# Notebook: a minibinder against a tRNA (guanine-N(1)-)-methyltransferase C-terminal domain-containing protein

The target is a tRNA (guanine-N(1)-)-methyltransferase C-terminal domain-containing protein from Pseudomonadota.

Target sequence: MADVAVALVHHPILNRSGGTGSTAITPIDVHDFARSCAFYGVGPVYIVHPAPGMHAMVHDMLDYYRSGAGGKRNPARSEVLSAVRMVKSLEEAQAEGDYRLWYTSAAPPGAACTEPSALPKMDGKHLIVFGTGWGLDAKNMPHANGWLSPIEGVGKVRHLSVRGALAIYLDRLQLKD

Starting minibinder, the first working design: GKEEVFKRIADILEEEGLLDVMSEIAKENYARYFARKFGISEKEVFEFLKELVPFDEDYDDIY

A model of the two together, with the target as the first chain:
């Protein structure tokens, strides 16, 4: 298994006006990140939000998803979610695994990007970082090793959901080689 | 009363920094959470959250 983990950042993110903001953690994002990462043998999944009350509320909501709508246990959901780690900051996630950070964006700054397939071939542990809201507020985040090559669409729709972007990046890692 | 519960919900959201950006899906999930926690209508909490947290363009969290 490659030494690749992912982070979903809820703060600091860009708001619609380009300023710094926070987003609420949504259980569907957490579940889909955990399921997709487990499918590809990638983990842990770091959910980044500075507020400890936010972590407690999301934990309670995820218990509902693990039990299903009728409150019945669902062991597959419980196992998948065991790889989820709530952290207060990206720095906390980075320190936990001594990760090299790789930022994602539909419009990365500068010209030089790294192909996702290069990461498993590098030494060390890698953390692929995804934003919420209008994207990562990189000016207020740790210095990264680099930005991953963006996913480029050919249609009229400008944006992917972050859950869709995750799945594409996971596949582009080419871990089965 | 119901007014006291909505004030408590707003206070919790403010304390946790959640009043900046909340997607419509997030509002549905948090409405369900608060409705269960306080024993009140999920639909009424959802409508309260729509008024409390400014409307953004209708995204799930985007790439």
């Amino acid at each position: 298994m490659a030494d690749v983990a992912v982070a979903l950042v809820h703060h600091p993110i860009l708001n619609r006006s380009g300023g710094t903001g926070s987003t609420a953690i949504t259980p569907i994002d957490v579940h889909d990140f955990a399921r997709s990462c487990a499918f590809y043998g990638v983990g842990p999944v770091y959910i980044v939000h500075p507020a400890p009350g936010m972590h407690a509320m999301v934990h309670d909501m995820l218990d509902y998803y693990r039990s299903g709508a009728g409150g019945k246990r669902n062991p597959a959901r419980s196992e998948v979610l065991s790889a989820v780690r709530m952290v207060k900051s990206l720095e906390e996630a980075q320190a936990e695994g001594d990760y090299r950070l790789w930022y994602t964006s539909a419009a990365p700054p500068g010209a030089a990007c790294t192909e996702p397939s290069a990461l498993p071939k590098m030494d060390g542990k890698h953390l692929i970082v995804f934003g919420t809201g209008w994207g990562l507020d990189a000016k207020n985040m740790p210095h990264a090793n680099g930005w991953l090559s963006p996913i480029e669409g050919v249609g009229k729709v400008r944006h992917l959901s972050v859950r869709g972007a995750l799945a594409i990046y996971l596949d582009r890692l080419q871990l089965k080689d | 009363g119901k007014e006291e519960v909505f004030k408590r919900i707003a206070d919790i959201l403010e304390e946790e920094g959640l009043l900046d950006v909340m997607s419509e899906i997030a509002k549905e999930n948090y409405a369900r959470y608060f409705a269960r926690k306080f024993g009140i209508s999920e639909k009424e909490v959802f409508e309260f959250l729509k008024e409390l947290v400014p409307f953004d363009e209708d995204y799930d969290d985007i790439y």

Both the structures and the verdicts on binding below were computed; no measurement has confirmed any of them.

## 1. A26Y + E57I

A26Y + E57I and binding to the target. Predicted direction: downward. The working design was kept. A26Y put a bulky aromatic residue in place of a small one on the binder's helix 2, and E57I swapped a charged side chain for a nonpolar one in the C-terminal loop. The model could not place either binder reliably on the target, so no contacts explain the drop, and the two changes cannot be separated.

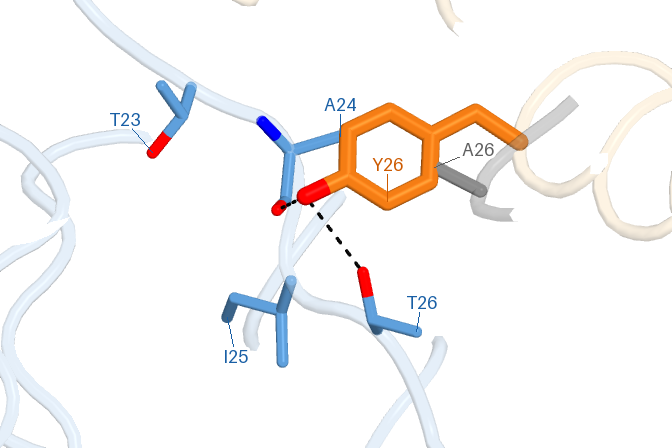
Close-up of A26Y in the binder, with the old side chain in gray, the new one in orange and the target's T23, A24, I25 and T26 in blue. Each close-up shows one of several predicted models, with close polar atoms joined by dashes; a bond that most other predictions lack is treated as absent in the text.

## 2. I62N

The I62N variant: no gain, no loss in predicted binding. The working design stayed in place. This change in the C-terminal loop replaced a nonpolar side chain with a polar one of similar size. Without a trustworthy pose before or after, what residue 62 touched was unknown. The tie suggested only that this position could tolerate a polar side chain.

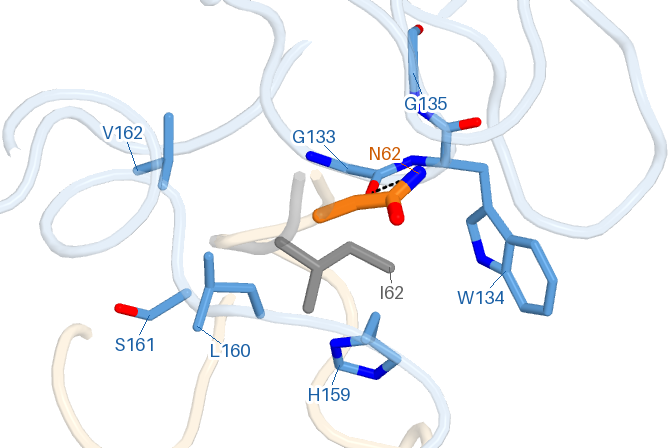
Close-up of I62N, with the target's G133, W134, G135, H159, L160, S161 and V162.

## 3. I25D + Y33E + D60N + I62V

The I25D + Y33E + D60N + I62V variant's engagement with the target likely fades, by the prediction, and it was set aside. On helix 2, I25D and Y33E put acidic groups where a nonpolar and an aromatic side chain had been. In the loop, D60N removed a charge and I62V trimmed a nonpolar side chain. The pose was again unreliable. The new acids may have cost nonpolar surface, but nothing here isolates them.

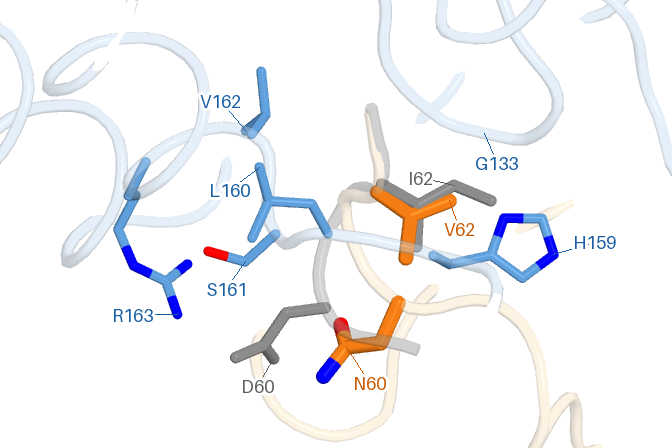
Close-up of I62V and D60N, with the target's G133, H159, L160, S161, V162 and R163.

## 4. N29S + Y33I + Y59Q + Y63I

N29S + Y33I + Y59Q + Y63I was flagged as probably looser than the working design, which was retained. N29S shortened a polar side chain on helix 2. Y33I, on the same helix, and Y59Q and Y63I, in the loop, each removed an aromatic ring. No dependable contacts were available for comparison. Losing several rings at once is a plausible cause, though which one mattered stayed open.

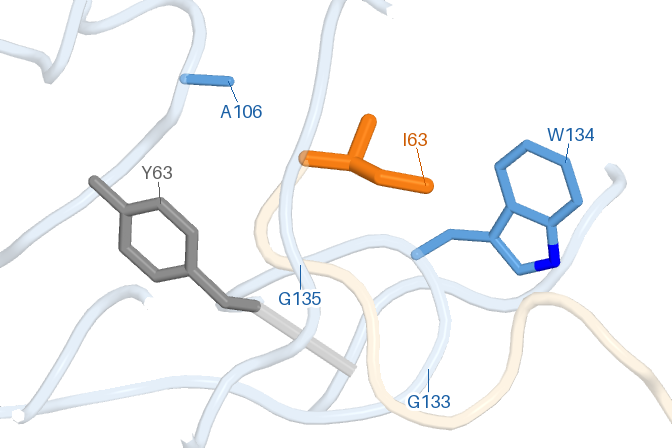
Close-up of Y63I, the old binder laid onto the new pose, with the target's A106, G133, W134 and G135.

## 5. Y33W

Upon Y33W, the complex with the target was predicted to form as readily as before. The working design did not change. One aromatic side chain on helix 2 had replaced another, larger one. The interface was still unresolved, but the tie would fit a position where an aromatic ring matters more than the tyrosine hydroxyl.

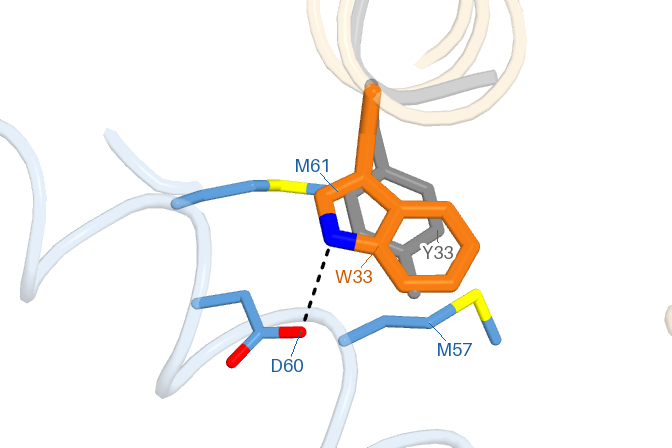
Close-up of Y33W, with the target's M57, D60 and M61.

## 6. Y33N + D60N

Predicted affinity after Y33N + D60N stands below that of the working design, which was kept. Y33N replaced the helix 2 ring with a small polar side chain, while D60N exchanged the loop's acid for its neutral counterpart. No contacts could be read with confidence. Loss of the ring at 33 is a reasonable suspect, but D60N came with it and may have contributed.

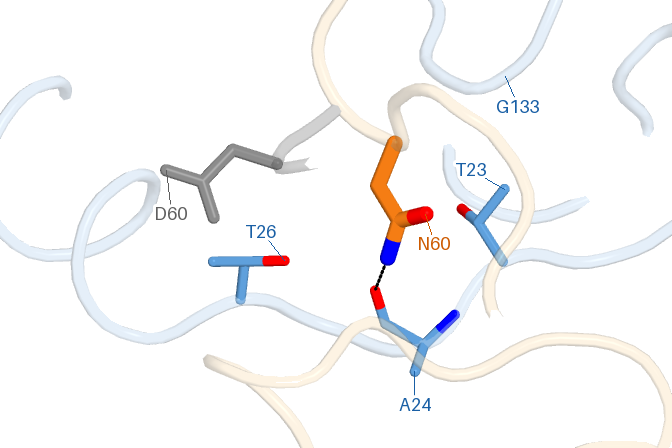
Close-up of D60N, the old binder laid onto the new pose, with the target's T23, A24, T26 and G133.

## 7. Y30N

Y30N and binding to the target. Predicted direction: downward. The working design stood. As the only change, it tied the loss to position 30 on helix 2, where asparagine is much smaller than tyrosine and has no ring. The model still gave no firm contacts, so the likely reason, lost aromatic surface, rested on chemistry alone.

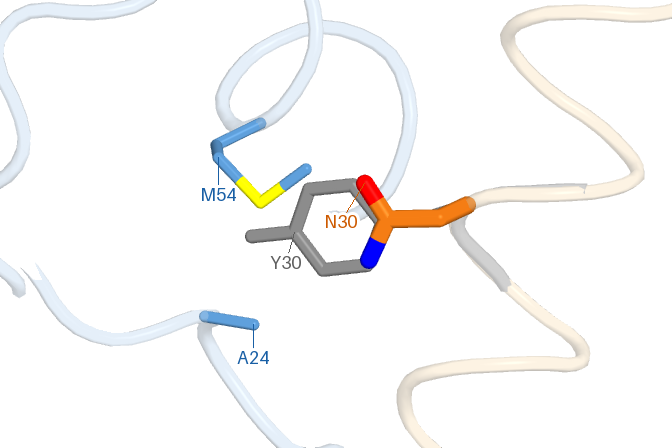
Close-up of Y30N, the old binder laid onto the new pose, with the target's A24 and M54.

## 8. N29W + D61S

The N29W + D61S variant: a keeper, predicted to bind the target better. It became the working design, and the model now placed the binder with confidence. On helix 2, W29 packed against the target's P27. In the loop, S61 hydrogen-bonded to the target's D29 and R163, and its backbone paired with that of V162. A small, uncharged serine may suit a spot beside the acidic D29 better than another acid. The gain belongs to the pair, since neither change was tried alone.

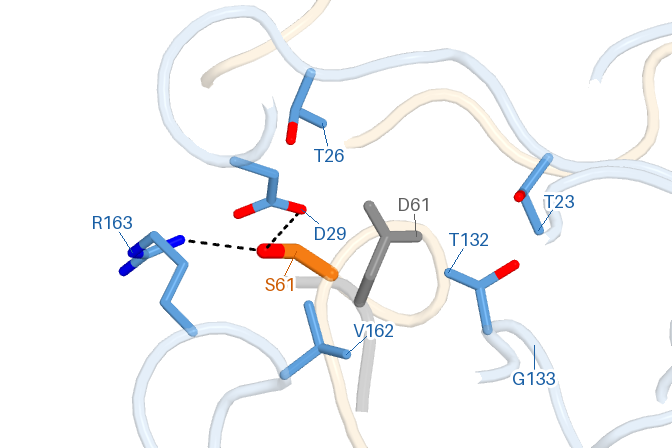
Close-up of D61S, with the target's T23, T26, D29, T132, G133, V162 and R163.

## 9. Y59V + D60T + I62H + Y63I

The Y59V + D60T + I62H + Y63I variant's engagement with the target likely fades, according to the prediction. The working design was retained. In it, Y59 packed on the target's G133 and W134, D60 on T23 and T26, and I62 on H159. Y63 filled a pocket lined by S105, A106, I151, L160, A165 and Y169, and its side chain hydrogen-bonded to Y169 and to the backbones of S105 and I151. With all four changed, the confident pose was gone. Isoleucine at 63 has no hydroxyl for those hydrogen bonds, a probable but unisolated cost.

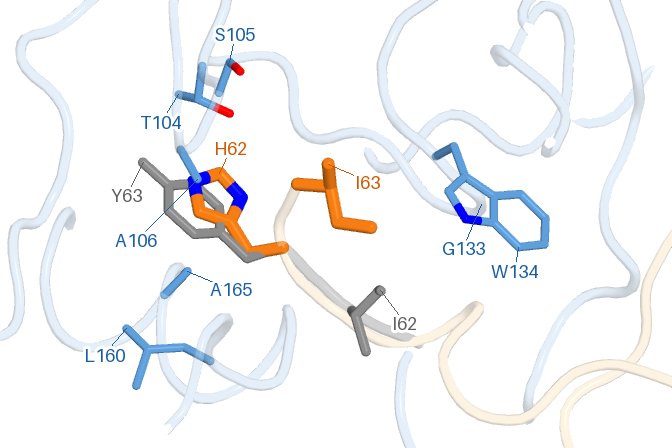
Close-up of Y63I and I62H, with the target's T104, S105, A106, G133, W134, L160 and A165.

## 10. W29N + Y33Q + D60L + Y63W

W29N + Y33Q + D60L + Y63W was flagged as probably looser than the working design, which stayed. W29N gave up a ring that had packed on the target's P27. Y33Q removed another that had packed on M57 and D60 of a target helix. D60L put a nonpolar side chain where the binder's aspartate had met T23 and T26, and Y63W put a bulkier ring in the Y63 pocket. No confident contacts survived. Tryptophan lacks tyrosine's hydroxyl, which may have hurt at 63, but the blame is shared.

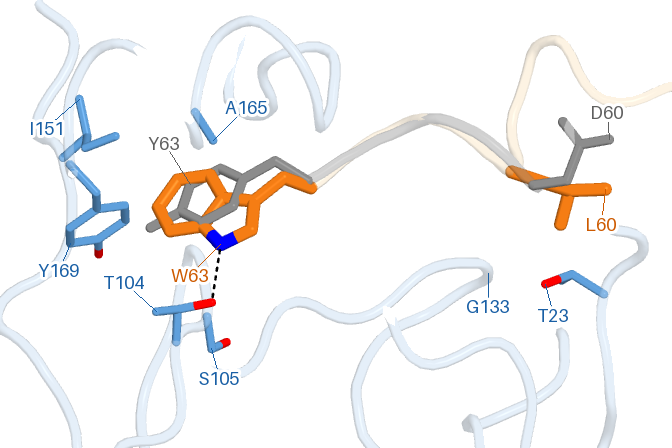
Close-up of Y63W and D60L, with the target's T23, T104, S105, G133, I151, A165 and Y169.

## 11. I12A + Y59A

Upon I12A + Y59A, the complex with the target was predicted to form less readily. The working design carried on. This time the pose held. On helix 1, A12 lost the packing of I12 on the target's G53, and in the loop A59 made only slight contact with G133. Elsewhere, the binder's L19 let go of T23 and M54, and Y33 lost its hydrogen bond to the target's D60, while Y30 gained contact with M61. Two smaller side chains probably buried less surface, though their shares are unknown.

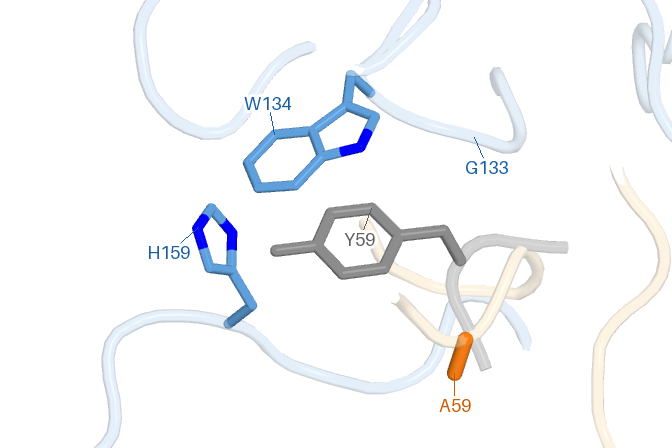
Close-up of Y59A, with the target's G133, W134 and H159.

## 12. Y33M

Predicted affinity after Y33M stands far below that of the working design, which was kept. Y33 had packed on the target's M57 and D60 and hydrogen-bonded to D60. With methionine there, the confident pose disappeared. Methionine is nonpolar and fairly large, so the missing ring is the likelier fault, in keeping with the earlier tie for tryptophan.

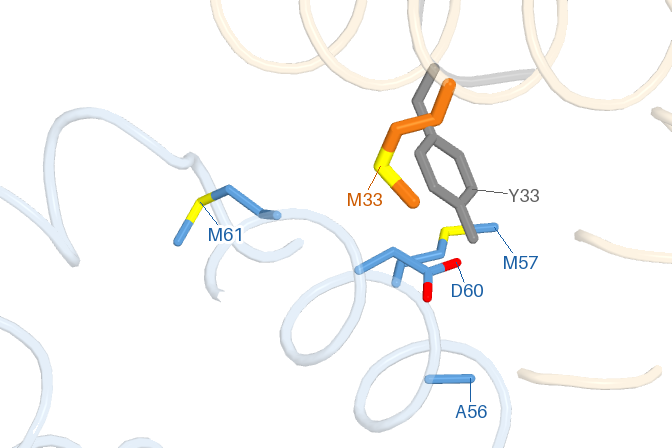
Close-up of Y33M, with the target's A56, M57, D60 and M61.

## 13. Y30L + D60S

Y30L + D60S and binding to the target. Predicted direction: downward, and by a wide margin. The working design remained. Y30 had packed on the target's A24, M54 and M57, and its side chain had hydrogen-bonded to the backbone of I25. Leucine stays nonpolar but has neither ring nor hydroxyl. D60S also shortened the loop side chain that had met T23 and T26. The pose was lost, and the damage cannot be divided between the two, though Y30N alone had also been predicted to weaken binding.

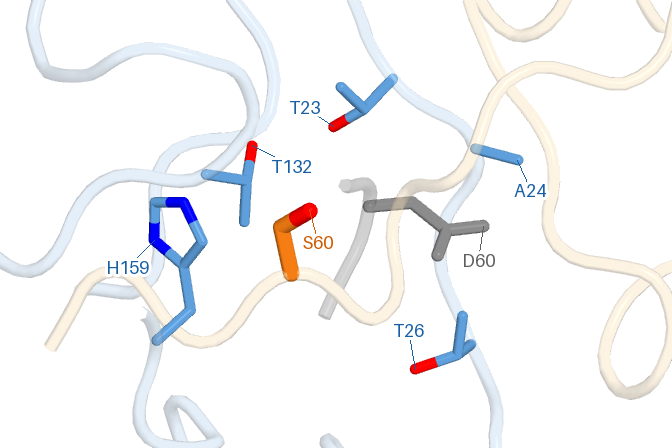
Close-up of D60S, the variant laid onto the earlier design's pose, with the target's T23, A24, T26, T132 and H159.

## 14. E15K + L19M + D60E + S61R

The E15K + L19M + D60E + S61R variant: a drop, predicted to bind the target worse. The working design was unchanged. On helix 1, E15 had packed on the target's A51 and P52. L19, in the loop after it, had touched T23, A24 and M54 and hydrogen-bonded to S22 through its own backbone. D60E lengthened the acid near T23 and T26, and S61R put a large, charged side chain where serine had met D29 and R163. No confident pose remained. Arginine's bulk may have been poorly tolerated at 61, but no change was isolated.

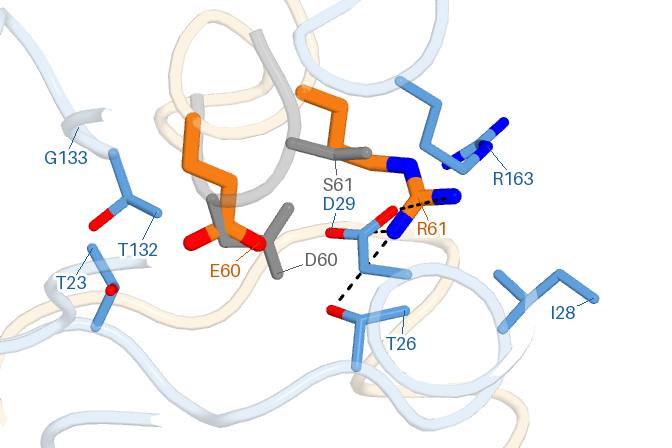
Close-up of S61R and D60E, with the target's T23, T26, I28, D29, T132, G133 and R163.

## 15. E16F

The E16F variant's engagement with the target likely intensifies, and by a large predicted margin. It became the working design. On helix 1, E16 had made no lasting contact. F16 packed on the target's A51, G53, M54 and M57, and its backbone hydrogen-bonded to H49. L18 now packed on T23, A24 and M54 but lost its backbone hydrogen bond to S22, while I12 and E15 gave up their contacts with G53 and A51. A nonpolar aromatic ring plausibly suits this methionine-rich surface better than a charged glutamate.

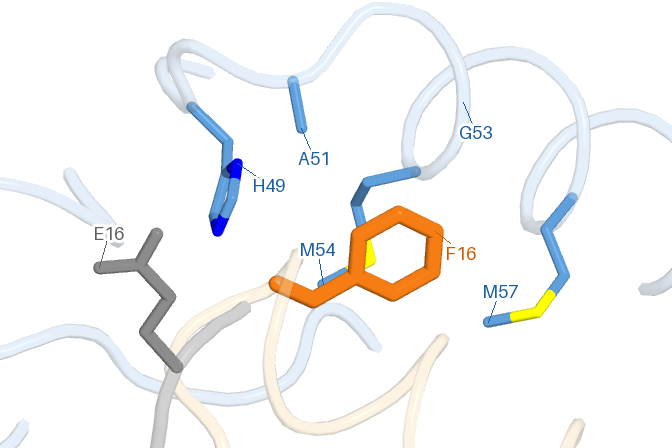
Close-up of E16F, the old binder laid onto the new pose, with the target's H49, A51, G53, M54 and M57.

## 16. A35G + D58Y + Y59A + I62N

A35G + D58Y + Y59A + I62N was flagged as probably tighter than the working design, and it took that place. Neither G35, on helix 2, nor Y58, in the loop, made a steady contact, as was true of the residues they replaced. A59 kept the packing on the target's G133 and W134 and the backbone pairing with G133. N62 still packed on H159, and W29 lost its contact with T26. These contacts do not explain the gain, and it cannot be assigned to any one change.

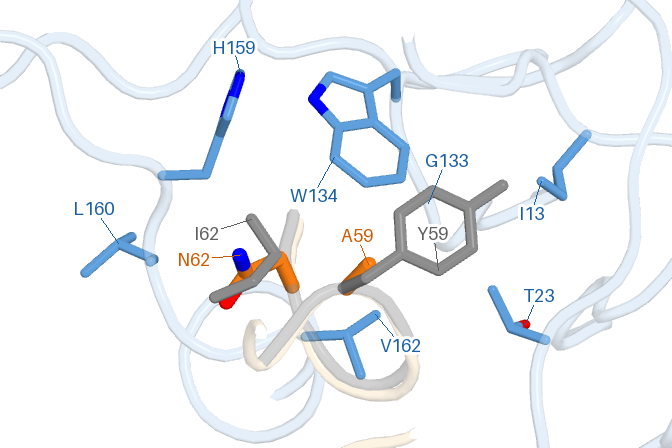
Close-up of Y59A and I62N, with the target's I13, T23, G133, W134, H159, L160 and V162.

## The final design

The last working design was the best overall, predicted to bind far better than the start. It carries E16F, N29W, A35G, D58Y, Y59A, D61S and I62N.

Final design: GKEEVFKRIADILEEFGLLDVMSEIAKEWYARYFGRKFGISEKEVFEFLKELVPFDEYADSNY

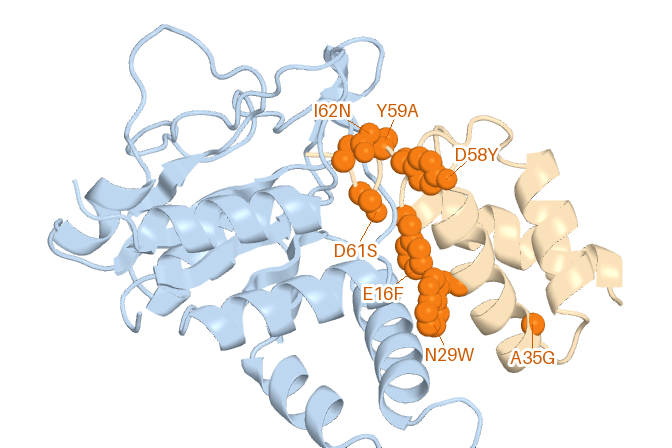
The whole final complex, with the target in pale blue, the binder in pale orange and the side chains that differ from the start as orange spheres.

## What this target wants from a binder

The predictions favor aromatic side chains along one face of the binder, set against the target's methionine-rich helix. F16 is the clearest case: alone, it brought a large predicted gain over glutamate, packing on A51, G53, M54 and M57. Position 33 wants a ring. Tryptophan tied with tyrosine there, methionine alone was far worse, and the polar, acidic or aliphatic substitutes all lost in company with other changes. Position 30 favors tyrosine, which reaches A24, I25, M57 and M61. W29 beside P27 and Y65 looks useful, though it was never tested alone.

In the C-terminal loop, Y63 appears to need both its ring and its hydroxyl, since isoleucine and tryptophan appeared only in losing combinations. A small, uncharged serine at 61, near D29, came with a gain, and arginine there with a loss. Aspartate at 60 is best left alone, although none of its replacements was isolated. Position 62 tolerates asparagine. Position 59 remains uncertain, because alanine appeared in both a losing and a winning set.

What the predictions advise against is removing rings at 30, 33 or 63, and placing bulk or charge at 61.